# Reading an antibody interface with a helix-turn-helix protein

The target is a Cro/C1-type HTH DNA-binding domain-containing protein from Filimonas lacunae, possibly just one domain of it. Its binding site combines helices with a connecting loop, offering hydrophobic patches, exposed backbone and basic side chains.

Target sequence: MPRNSTYVKEGILTGKIKTWEQIFDLYSISWIALDSGFRNATLRKKSRDTADFNAKETLKLAALFGLTYGQLHKFNLKCTGNKEYFK

The binder is an antibody Fv with a heavy chain (HC) and a light chain (LC).

Starting sequences: VH: QVQLQQPGAELVKPGASVRLSCKASGYIDEEDIMYWVRQRPGQGLQSIGGILIKDGVKNFNERFKTKATLTVDKSSSIAYLQLNSLTSEDSAVYYCTRTDPDDFDFLFEYWGQGTLVTVSA VL: DIQMTQTTSSLSASLGDRVTISCRASQDIKGFVNWYQQKPDGTVKLLIYYTSNLQSGVSSRFSGSGSGTDYSLTIKNLEQEDIATYFCQQIYVSPWTFGGGTKLEIK

Here is the predicted structure of the unmutated complex.
């Protein structure tokens, strides 16, 4: 199972990664759960509705990916399809 | 409500291996992570690593990467820490710990009583 | 790895005193700090999680505070059962590292 946090960081920052499924292709959900302390089921559920990630969760996942809070939060907003945030 | 049961002591010879058990009472979620912590005499606590019960995915603190192996038996709710090539430096108390499955916060909420490993000729 | 430093290894105080135990992280850990009590018999108990939240069943004489790299545990109205070693732990970035501990004794 892959565990490539650097590739996740680069993919998010360059726009090559646009979904949590693409994150999981590079950094498996089980590795993310182990490395962050998230429950696997909770992480999968919120990855499908990224508006459900709270600030504490976003801080911890951003640190895992080597991103700032704002960088991951913006990515999660894009995953909801809310285009108003990006105009 | 969750209790983690560990044997009280193990006496082993240098060069041997030992497998320490940690049995969870009550319901254990396969999404849980079982963590292990070491305390050498007069020393602080050191994280060893953790294992995700669902997949057996595990990580280790770098210094334990070759010393330790983590496994789990889902059907019996028993987690295992195997220590290899024991020396006197491995004499310590070994704790298992885990989080409440309903918390999204990452907590070492429940601790076993610890197993005292003594490595002696 | 993130290092957690408790510069005070041992502390003596009197019954009824108020004591504060300090912990410093090697980088900003965003409040992801837990505090543990280890009794002389070796039993370990979570006291405080995420800087300042009191764990269920823990006396309100315990409190936590801090931000950034600097965190503390305060025990007021010291009682005999507070004889223990106290550890901080960061849970921000794996591996989850502990401070070296502060042994509290009642004189």
């Amino acid at each position: 199972m892959p565990r490539n946090s650097t590739y996740v960081k680069e993919g998010i920052l360059t726009g090559k990664i646009k979904t949590w499924e693409q994150i999981f292709d590079l950094y498996s959900i089980s590795w993310i759960a182990l490395d962050s302390g998230f429950r696997n089921a909770t992480l999968r559920k919120k990855s499908r509705d990224t508006a459900d990630f709270n600030a504490k969760e976003t801080l911890k996942l951003a640190a895992l990916f080597g991103l700032t809070y704002g960088q991951l939060h913006k990515f999660n907003l894009k995953c909801t399809g809310n285009k108003e945030y990006f105009k | 409500q969750v209790q983690l049961q560990q044997p009280g002591a193990e006496l082993v010879k240098p060069g041997a291996s030992v497998r320490l058990s940690c049995k969870a009472s009550g319901y254990i979620d396969e999404e849980d992570i079982m963590y292990w912590v070491r305390q050498r005499p007069g020393q602080g606590l050191q994280s060893i690593g953790g294992i995700l019960i669902k997949d057996g995915v595990k990580n280790f603190n770098e210094r334990f990467k070759t010393k330790a192996t983590l496994t789990v038996d889902k059907s019996s709710s028993i987690a295992y820490l195997q220590l290899n090539s024991l020396t006197s430096e491995d004499s310590a108390v070994y704790y298992c710990t885990r989080t409440d499955p309903d918390d999204f916060d990452f907590l070492f909420e429940y601790w076993g009583q610890g197993t005292l490993v003594t490595v002696s000729a | 790895d993130i290092q957690m430093t408790q510069t005070t290894s041992s502390l003596s105080a009197s019954l009824g005193d108020r004591v504060t135990i300090s912990c410093r992280a090697s980088q900003d850990i965003k409040g992801f700090v837990n505090w543990y009590q280890q009794k002389p018999d070796g039993t370990v108990k979570l006291l405080i999680y995420y800087t300042s939240n009191l764990q269920s069943g823990v006396s309100s004489r315990f409190s936590g505070s801090g931000s950034g790299t600097d965190y503390s545990l305060t025990i007021k109205n010291l009682e005999q059962e507070d004889i223990a070693t106290y550890f901080c732990q960061q849970i921000y970035v794996s591996p989850w590292t502990f401070g070296g501990g502060t042994k509290l004794e009642i004189k």

Numbering is sequential along each chain. Antibody residues are labelled HC or LC, and unlabelled residues belong to the target. Every structure and binding outcome here is computed, not measured. Each mutant is built on and compared with the baseline, the best design so far.

## 1. HC V57L

This mutant ranks better and becomes the baseline. In CDR-H2, HC Val57 rests against Met1, Trp31 and Leu34. Leucine keeps Met1 and Trp31 but trades Leu34 for Ser30. Its longer reach probably suits this largely nonpolar patch.

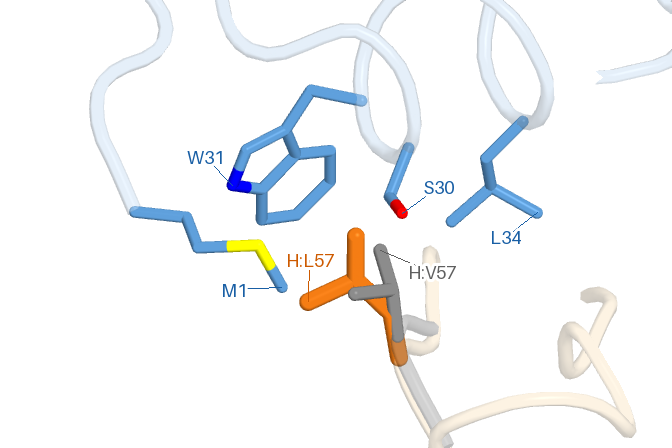
HC V57L near Met1, Ser30, Trp31 and Leu34, with the old side chain gray, the new one orange and target residues blue. Dashes in these pictures mark polar contacts in a single prediction; a bond that most other predictions lack is treated as absent in the text.

## 2. LC V93R

Predicted binding is far weaker. LC Val93 in CDR-L3 only grazes Ala63, and with arginine the complex cannot be modelled reliably. A long, positive side chain may be hard to accommodate against an already basic site.

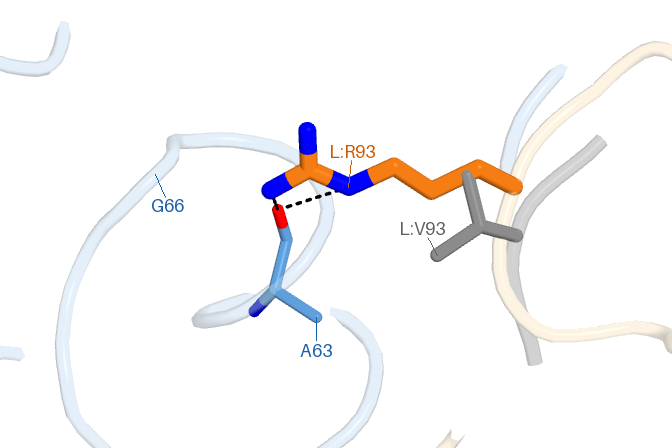
LC V93R beside Ala63 and Gly66.

## 3. HC N59F

The substitution is predicted to be severely damaging. HC Asn59 in CDR-H2 lies against Leu34 and hydrogen-bonds to Asp35. The mutant has no dependable binding geometry, perhaps because phenylalanine adds bulk and cannot supply that bond.

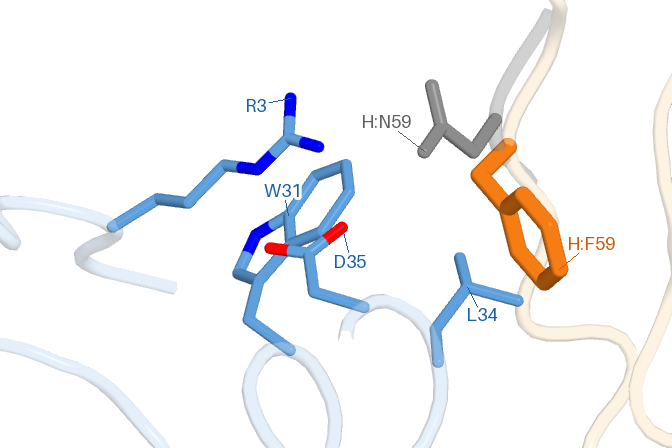
HC N59F laid onto the baseline pose, with Arg3, Trp31, Leu34 and Asp35.

## 4. LC G31S

The mutant ranks far worse. Neither residue at this CDR-L1 position touches the target consistently, yet the pose shifts. HC Glu31 loses its hydrogen bond to the Asn40 backbone, and HC Phe106 leaves Gly37. Glycine may permit a loop shape that serine disfavors.

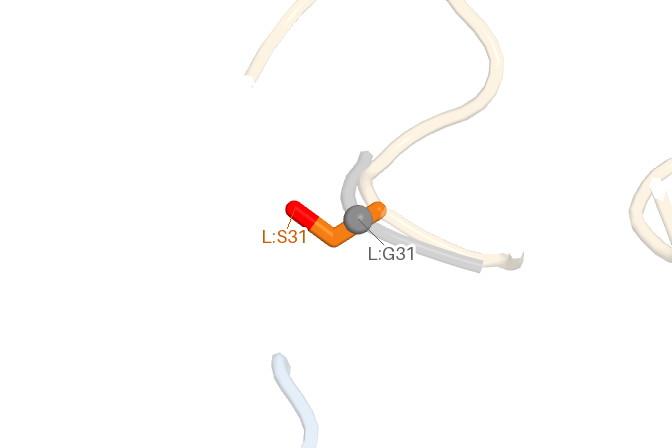
LC G31S, with the old binder laid onto the new pose and no target residue close enough to draw.

## 5. LC F32E

Predicted affinity falls sharply. The CDR-L1 ring of LC Phe32 sits against Lys56, Leu59 and Lys60, whereas glutamate yields no trustworthy pose. An acid might seem a natural partner for lysines, but their stems are nonpolar, and covering them appears to matter more here.

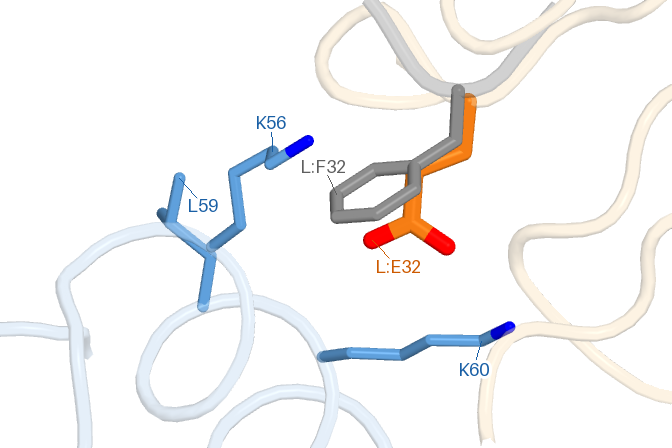
LC F32E laid onto the baseline pose, with Lys56, Leu59 and Lys60.

## 6. HC P101Q

Predicted binding is stronger, so this substitution joins HC V57L in the baseline. Glutamine keeps the hydrogen bond from this CDR-H3 backbone position to Arg39. Proline's packing against Arg39 disappears, while HC Glu31 settles against that arginine. Removing the rigid ring may let the loop fit more comfortably.

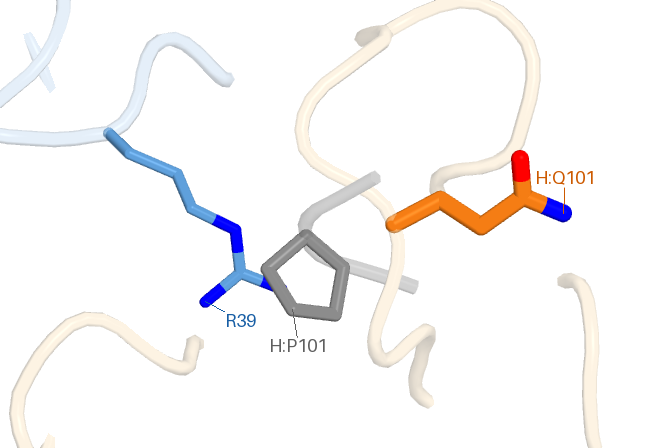
HC P101Q next to Arg39.

## 7. HC D105E

The change is predicted to be tolerated, with no clear gain, and the baseline stays. Both acids form a salt bridge from CDR-H3 to Lys56. Glutamate also lies along the lysine, while LC Phe32 loses Leu59. Either length seems able to deliver the charge.

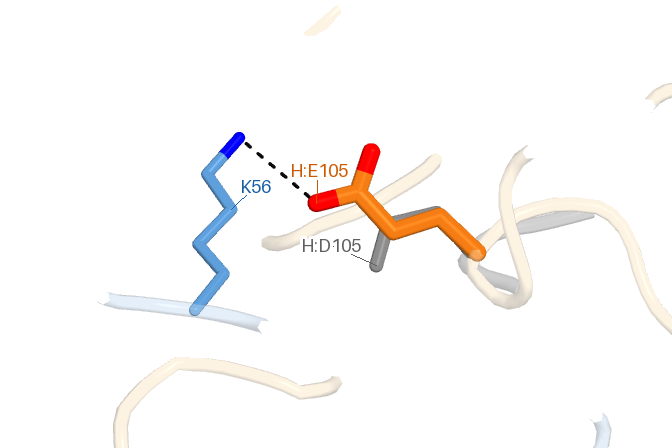
HC D105E facing Lys56.

## 8. HC L57V

Returning to valine ranks worse. The shorter side chain holds Met1 and Trp31 but gives up Ser30. Elsewhere, HC Glu31 stops packing against Arg39, and a like-charge approach between HC Lys54 and Arg44 disappears. Leucine is thus favored with either proline or glutamine at HC 101.

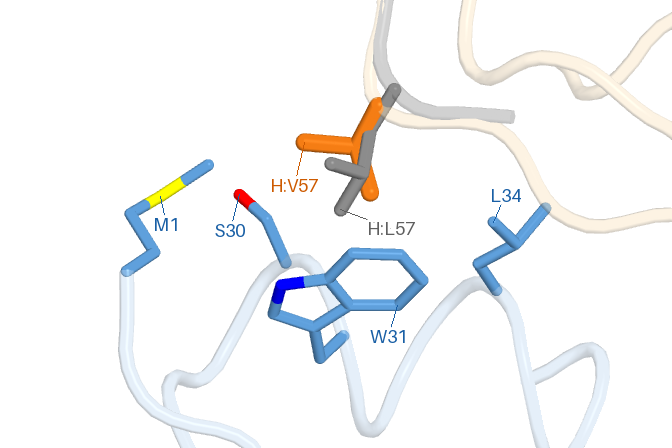
HC L57V among Met1, Ser30, Trp31 and Leu34.

## 9. HC Y35F

Predicted affinity is lower. HC Tyr35 in CDR-H1 brushes Gly37, but phenylalanine makes no lasting target contact, and HC Glu31 loses its packing against Arg39. The hydroxyl may help position neighboring loops, though such a light contact explains little.

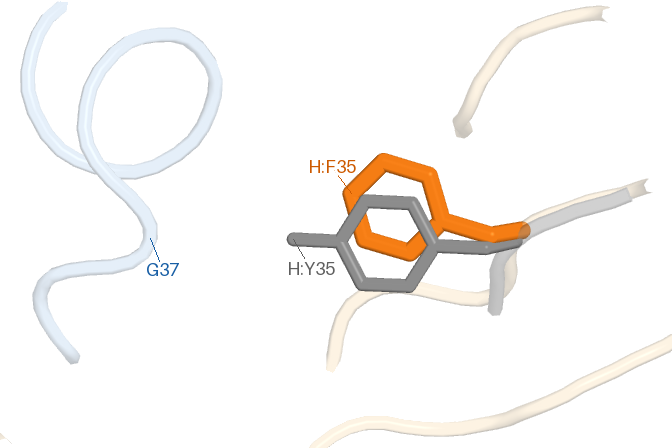
HC Y35F near Gly37.

## 10. HC D55N

This substitution is predicted to be damaging. Aspartate and asparagine both hydrogen-bond from CDR-H2 to Ser30. The losses fall on HC Glu31, which gives up Arg39 packing and its bond to the Ala41 backbone. The negative charge may help seat the antibody on this basic target.

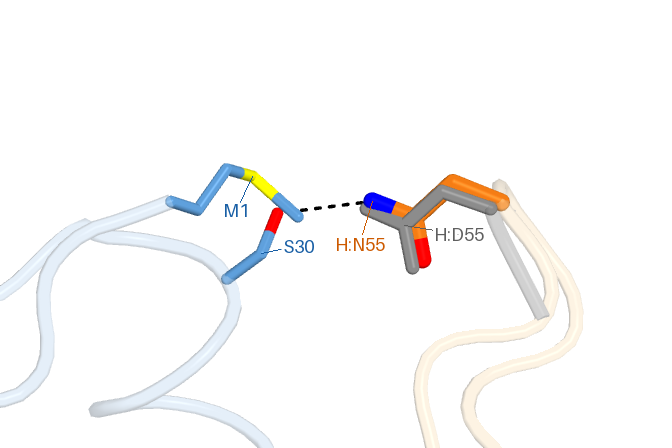
HC D55N with Met1 and Ser30.

## 11. LC I91F

The mutant ranks worse. The backbone at this CDR-L3 position still hydrogen-bonds to Lys60, but CDR-H3 contacts change: HC Phe106 gains Phe38 while HC Phe104 loses Lys60. The larger ring plausibly nudges that loop into a poorer arrangement.

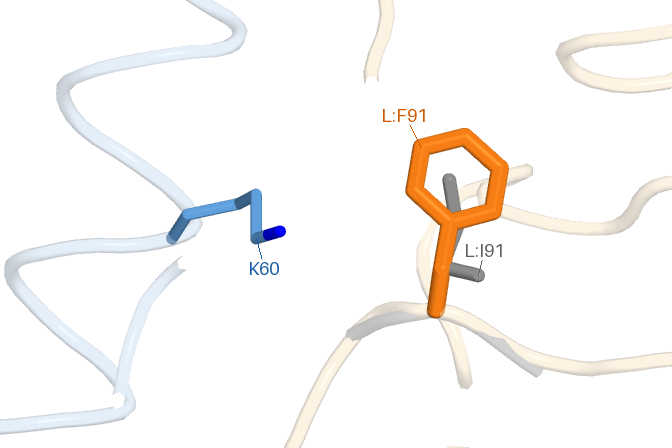
LC I91F beside Lys60.

## 12. LC Y92F

Predicted binding weakens. Either ring in CDR-L3 rests on Ala63. HC Asp105 gains packing against Lys56, and HC Glu31 loses it against Arg39. These contacts do not reveal why the hydroxyl is preferred.

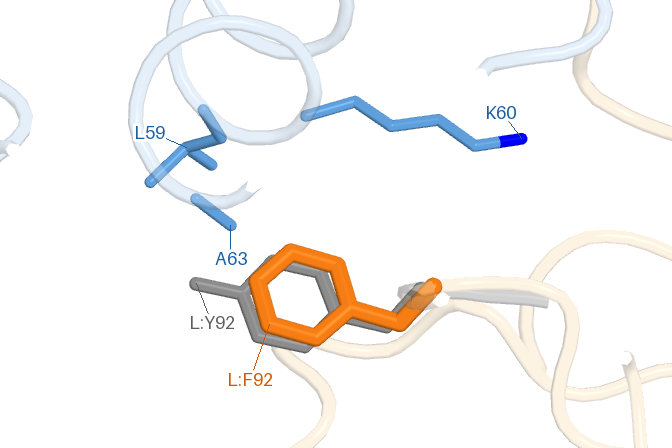
LC Y92F near Leu59, Lys60 and Ala63.

## 13. HC L52P

Predicted affinity is much lower. HC Leu52 in CDR-H2 leans on Ser30, while proline touches Leu34 instead. HC Lys54 is no longer close to the like-charged Arg44, but any relief is insufficient. Proline probably distorts the backbone leading into the loop.

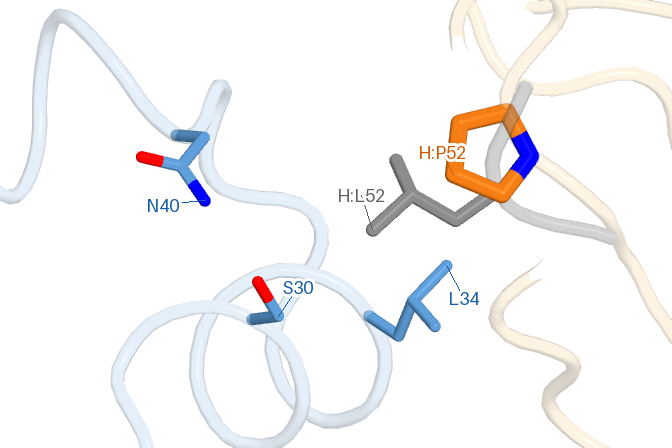
HC L52P with Ser30, Leu34 and Asn40.

## 14. LC F32I

This mutant ranks far worse. Isoleucine retains Lys56 and Lys60 but misses Leu59, which LC Tyr92 picks up. The LC Lys30 backbone gains a bond to Lys56, and HC Glu31 loses Arg39 packing. Together with the glutamate result, this suggests that the position needs a broad aromatic face, beyond hydrophobicity alone.

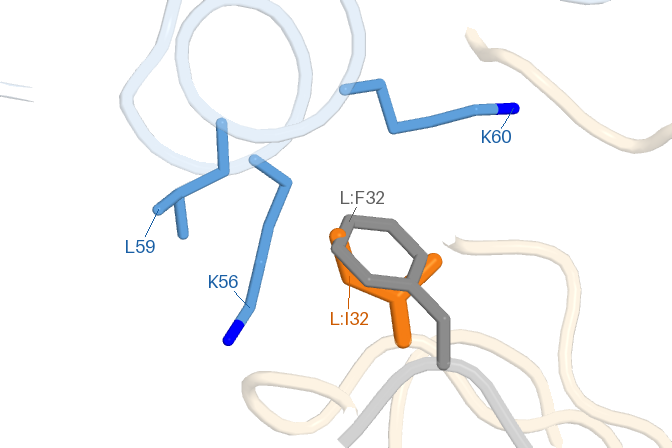
LC F32I against Lys56, Leu59 and Lys60.

## 15. HC T99V

Predicted binding is weaker. The backbone of HC Thr99 in CDR-H3 hydrogen-bonds to Arg39, whereas valine has no persistent target contact. HC Phe104 also loses Lys60, and LC Phe32 loses Leu59. Since the side chains are similar in shape, threonine's hydroxyl probably supports the loop conformation.

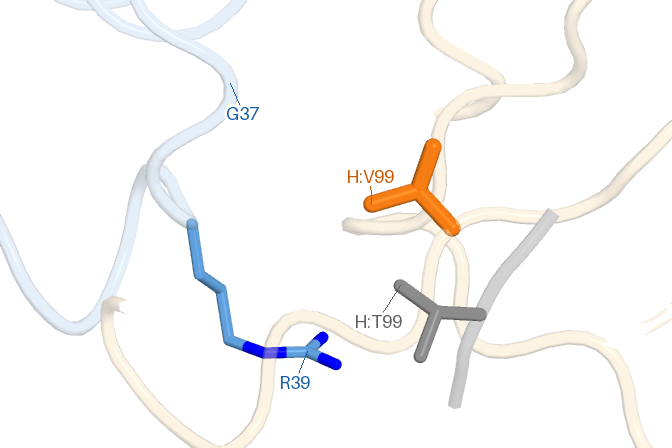
HC T99V near Gly37 and Arg39.

## 16. HC D29S

The ranking is essentially unchanged, and the baseline is kept. HC Asp29 in CDR-H1 forms a salt bridge with Arg39 in the starting design but only skims it in this baseline, as does serine. LC Phe32 loses Leu59. The charge here appears dispensable in this background.

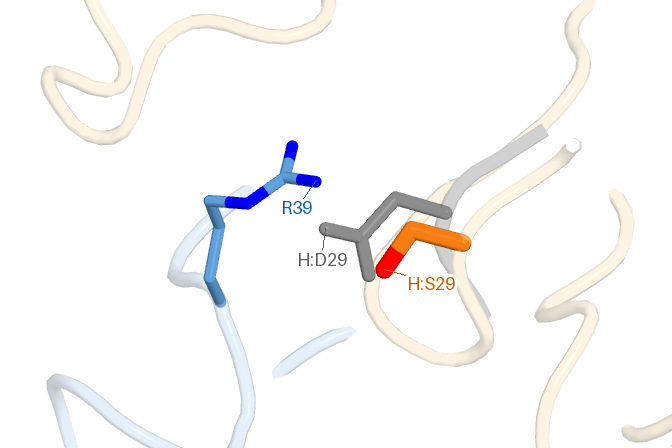
HC D29S beside Arg39.

## 17. HC D32G

The substitution is predicted to be advantageous and enters the baseline. HC Asp32 in CDR-H1 forms a salt bridge with Arg39, which glycine scarcely reaches. HC Asp102 gains a hydrogen bond to Thr42, and the extra room or flexibility may outweigh the lost bridge. HC Glu31 loses Arg39 packing here too, so that loss alone is a poor explanation for earlier setbacks.

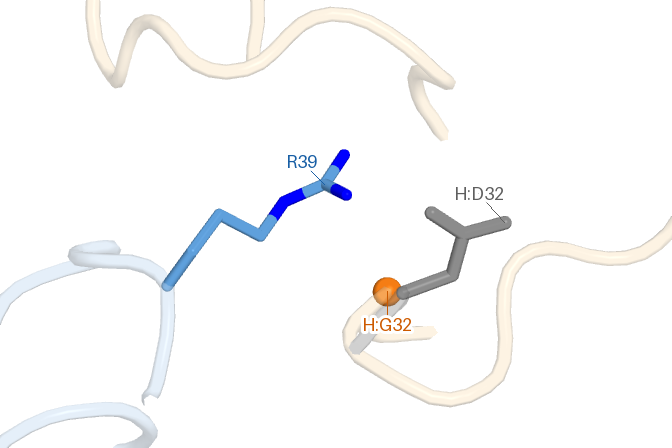
HC D32G next to Arg39.

## 18. HC I33M

The mutant ranks much worse. HC Ile33 in CDR-H1 nestles against Leu34, but with methionine the placement of the antibody becomes uncertain. A compact, branched side chain may brace this spot better than a long, flexible one.

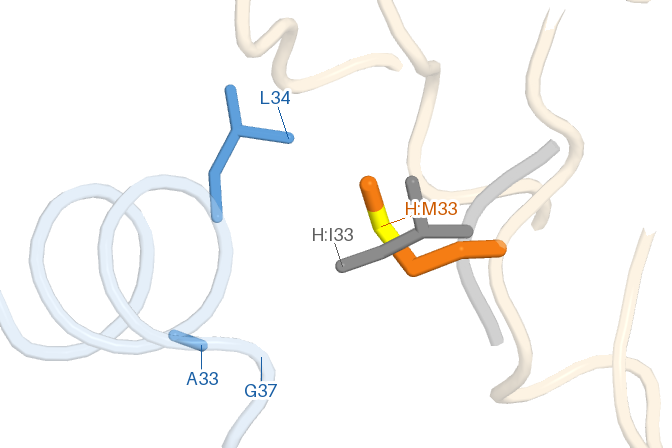
HC I33M laid onto the baseline pose, with Ala33, Leu34 and Gly37.

## The resulting design

The best design carries HC D32G+V57L+P101Q. It ranks far better than the start, and its interface is predicted with confidence.

Final sequences: VH: QVQLQQPGAELVKPGASVRLSCKASGYIDEEGIMYWVRQRPGQGLQSIGGILIKDGLKNFNERFKTKATLTVDKSSSIAYLQLNSLTSEDSAVYYCTRTDQDDFDFLFEYWGQGTLVTVSA VL: DIQMTQTTSSLSASLGDRVTISCRASQDIKGFVNWYQQKPDGTVKLLIYYTSNLQSGVSSRFSGSGSGTDYSLTIKNLEQEDIATYFCQQIYVSPWTFGGGTKLEIK

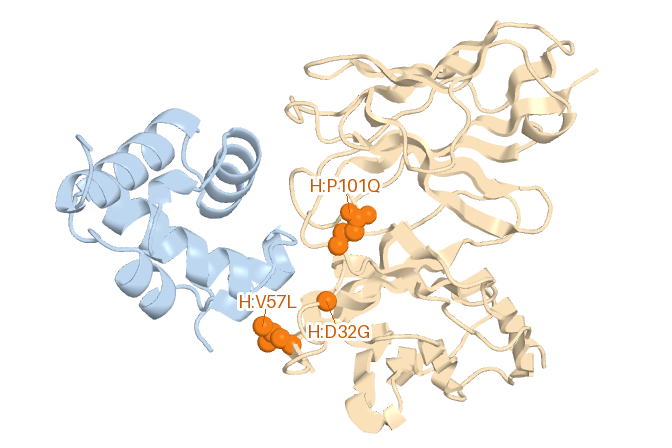
The whole final complex, with the target pale blue, the binder pale orange and side chains that differ from the start as orange spheres.

## What the predictions favor

Around Met1, Ser30, Trp31 and Leu34, the predictions favor aliphatic side chains of the right shape: HC Ile33, HC Leu52 and HC Leu57. Alongside them, HC Asp55 and HC Asn59 supply hydrogen bonds to Ser30 and Asp35.

Around Arg39, loop geometry appears to count for more than the number of acids. The final model uses the backbones of HC Thr99 and HC Gln101, a renewed salt bridge from HC Asp29, and glycine at HC 32. HC Glu31 bonds to the Asn40 and Ala41 backbone, and HC Asp102 to Thr42.

The helix bearing Lys56, Leu59 and Lys60 is best served by aromatic cover, from LC Phe32 and, in the final model, HC Phe104. Either acid at HC 105 can pair with Lys56.

The predictions argue against proline at HC 52, bulkier residues at HC 59 or LC 91, and arginine at LC 93. They also favor keeping LC Gly31 and the hydroxyls of HC Tyr35, HC Thr99 and LC Tyr92, since even residues with little direct side-chain contact can affect the modelled fit.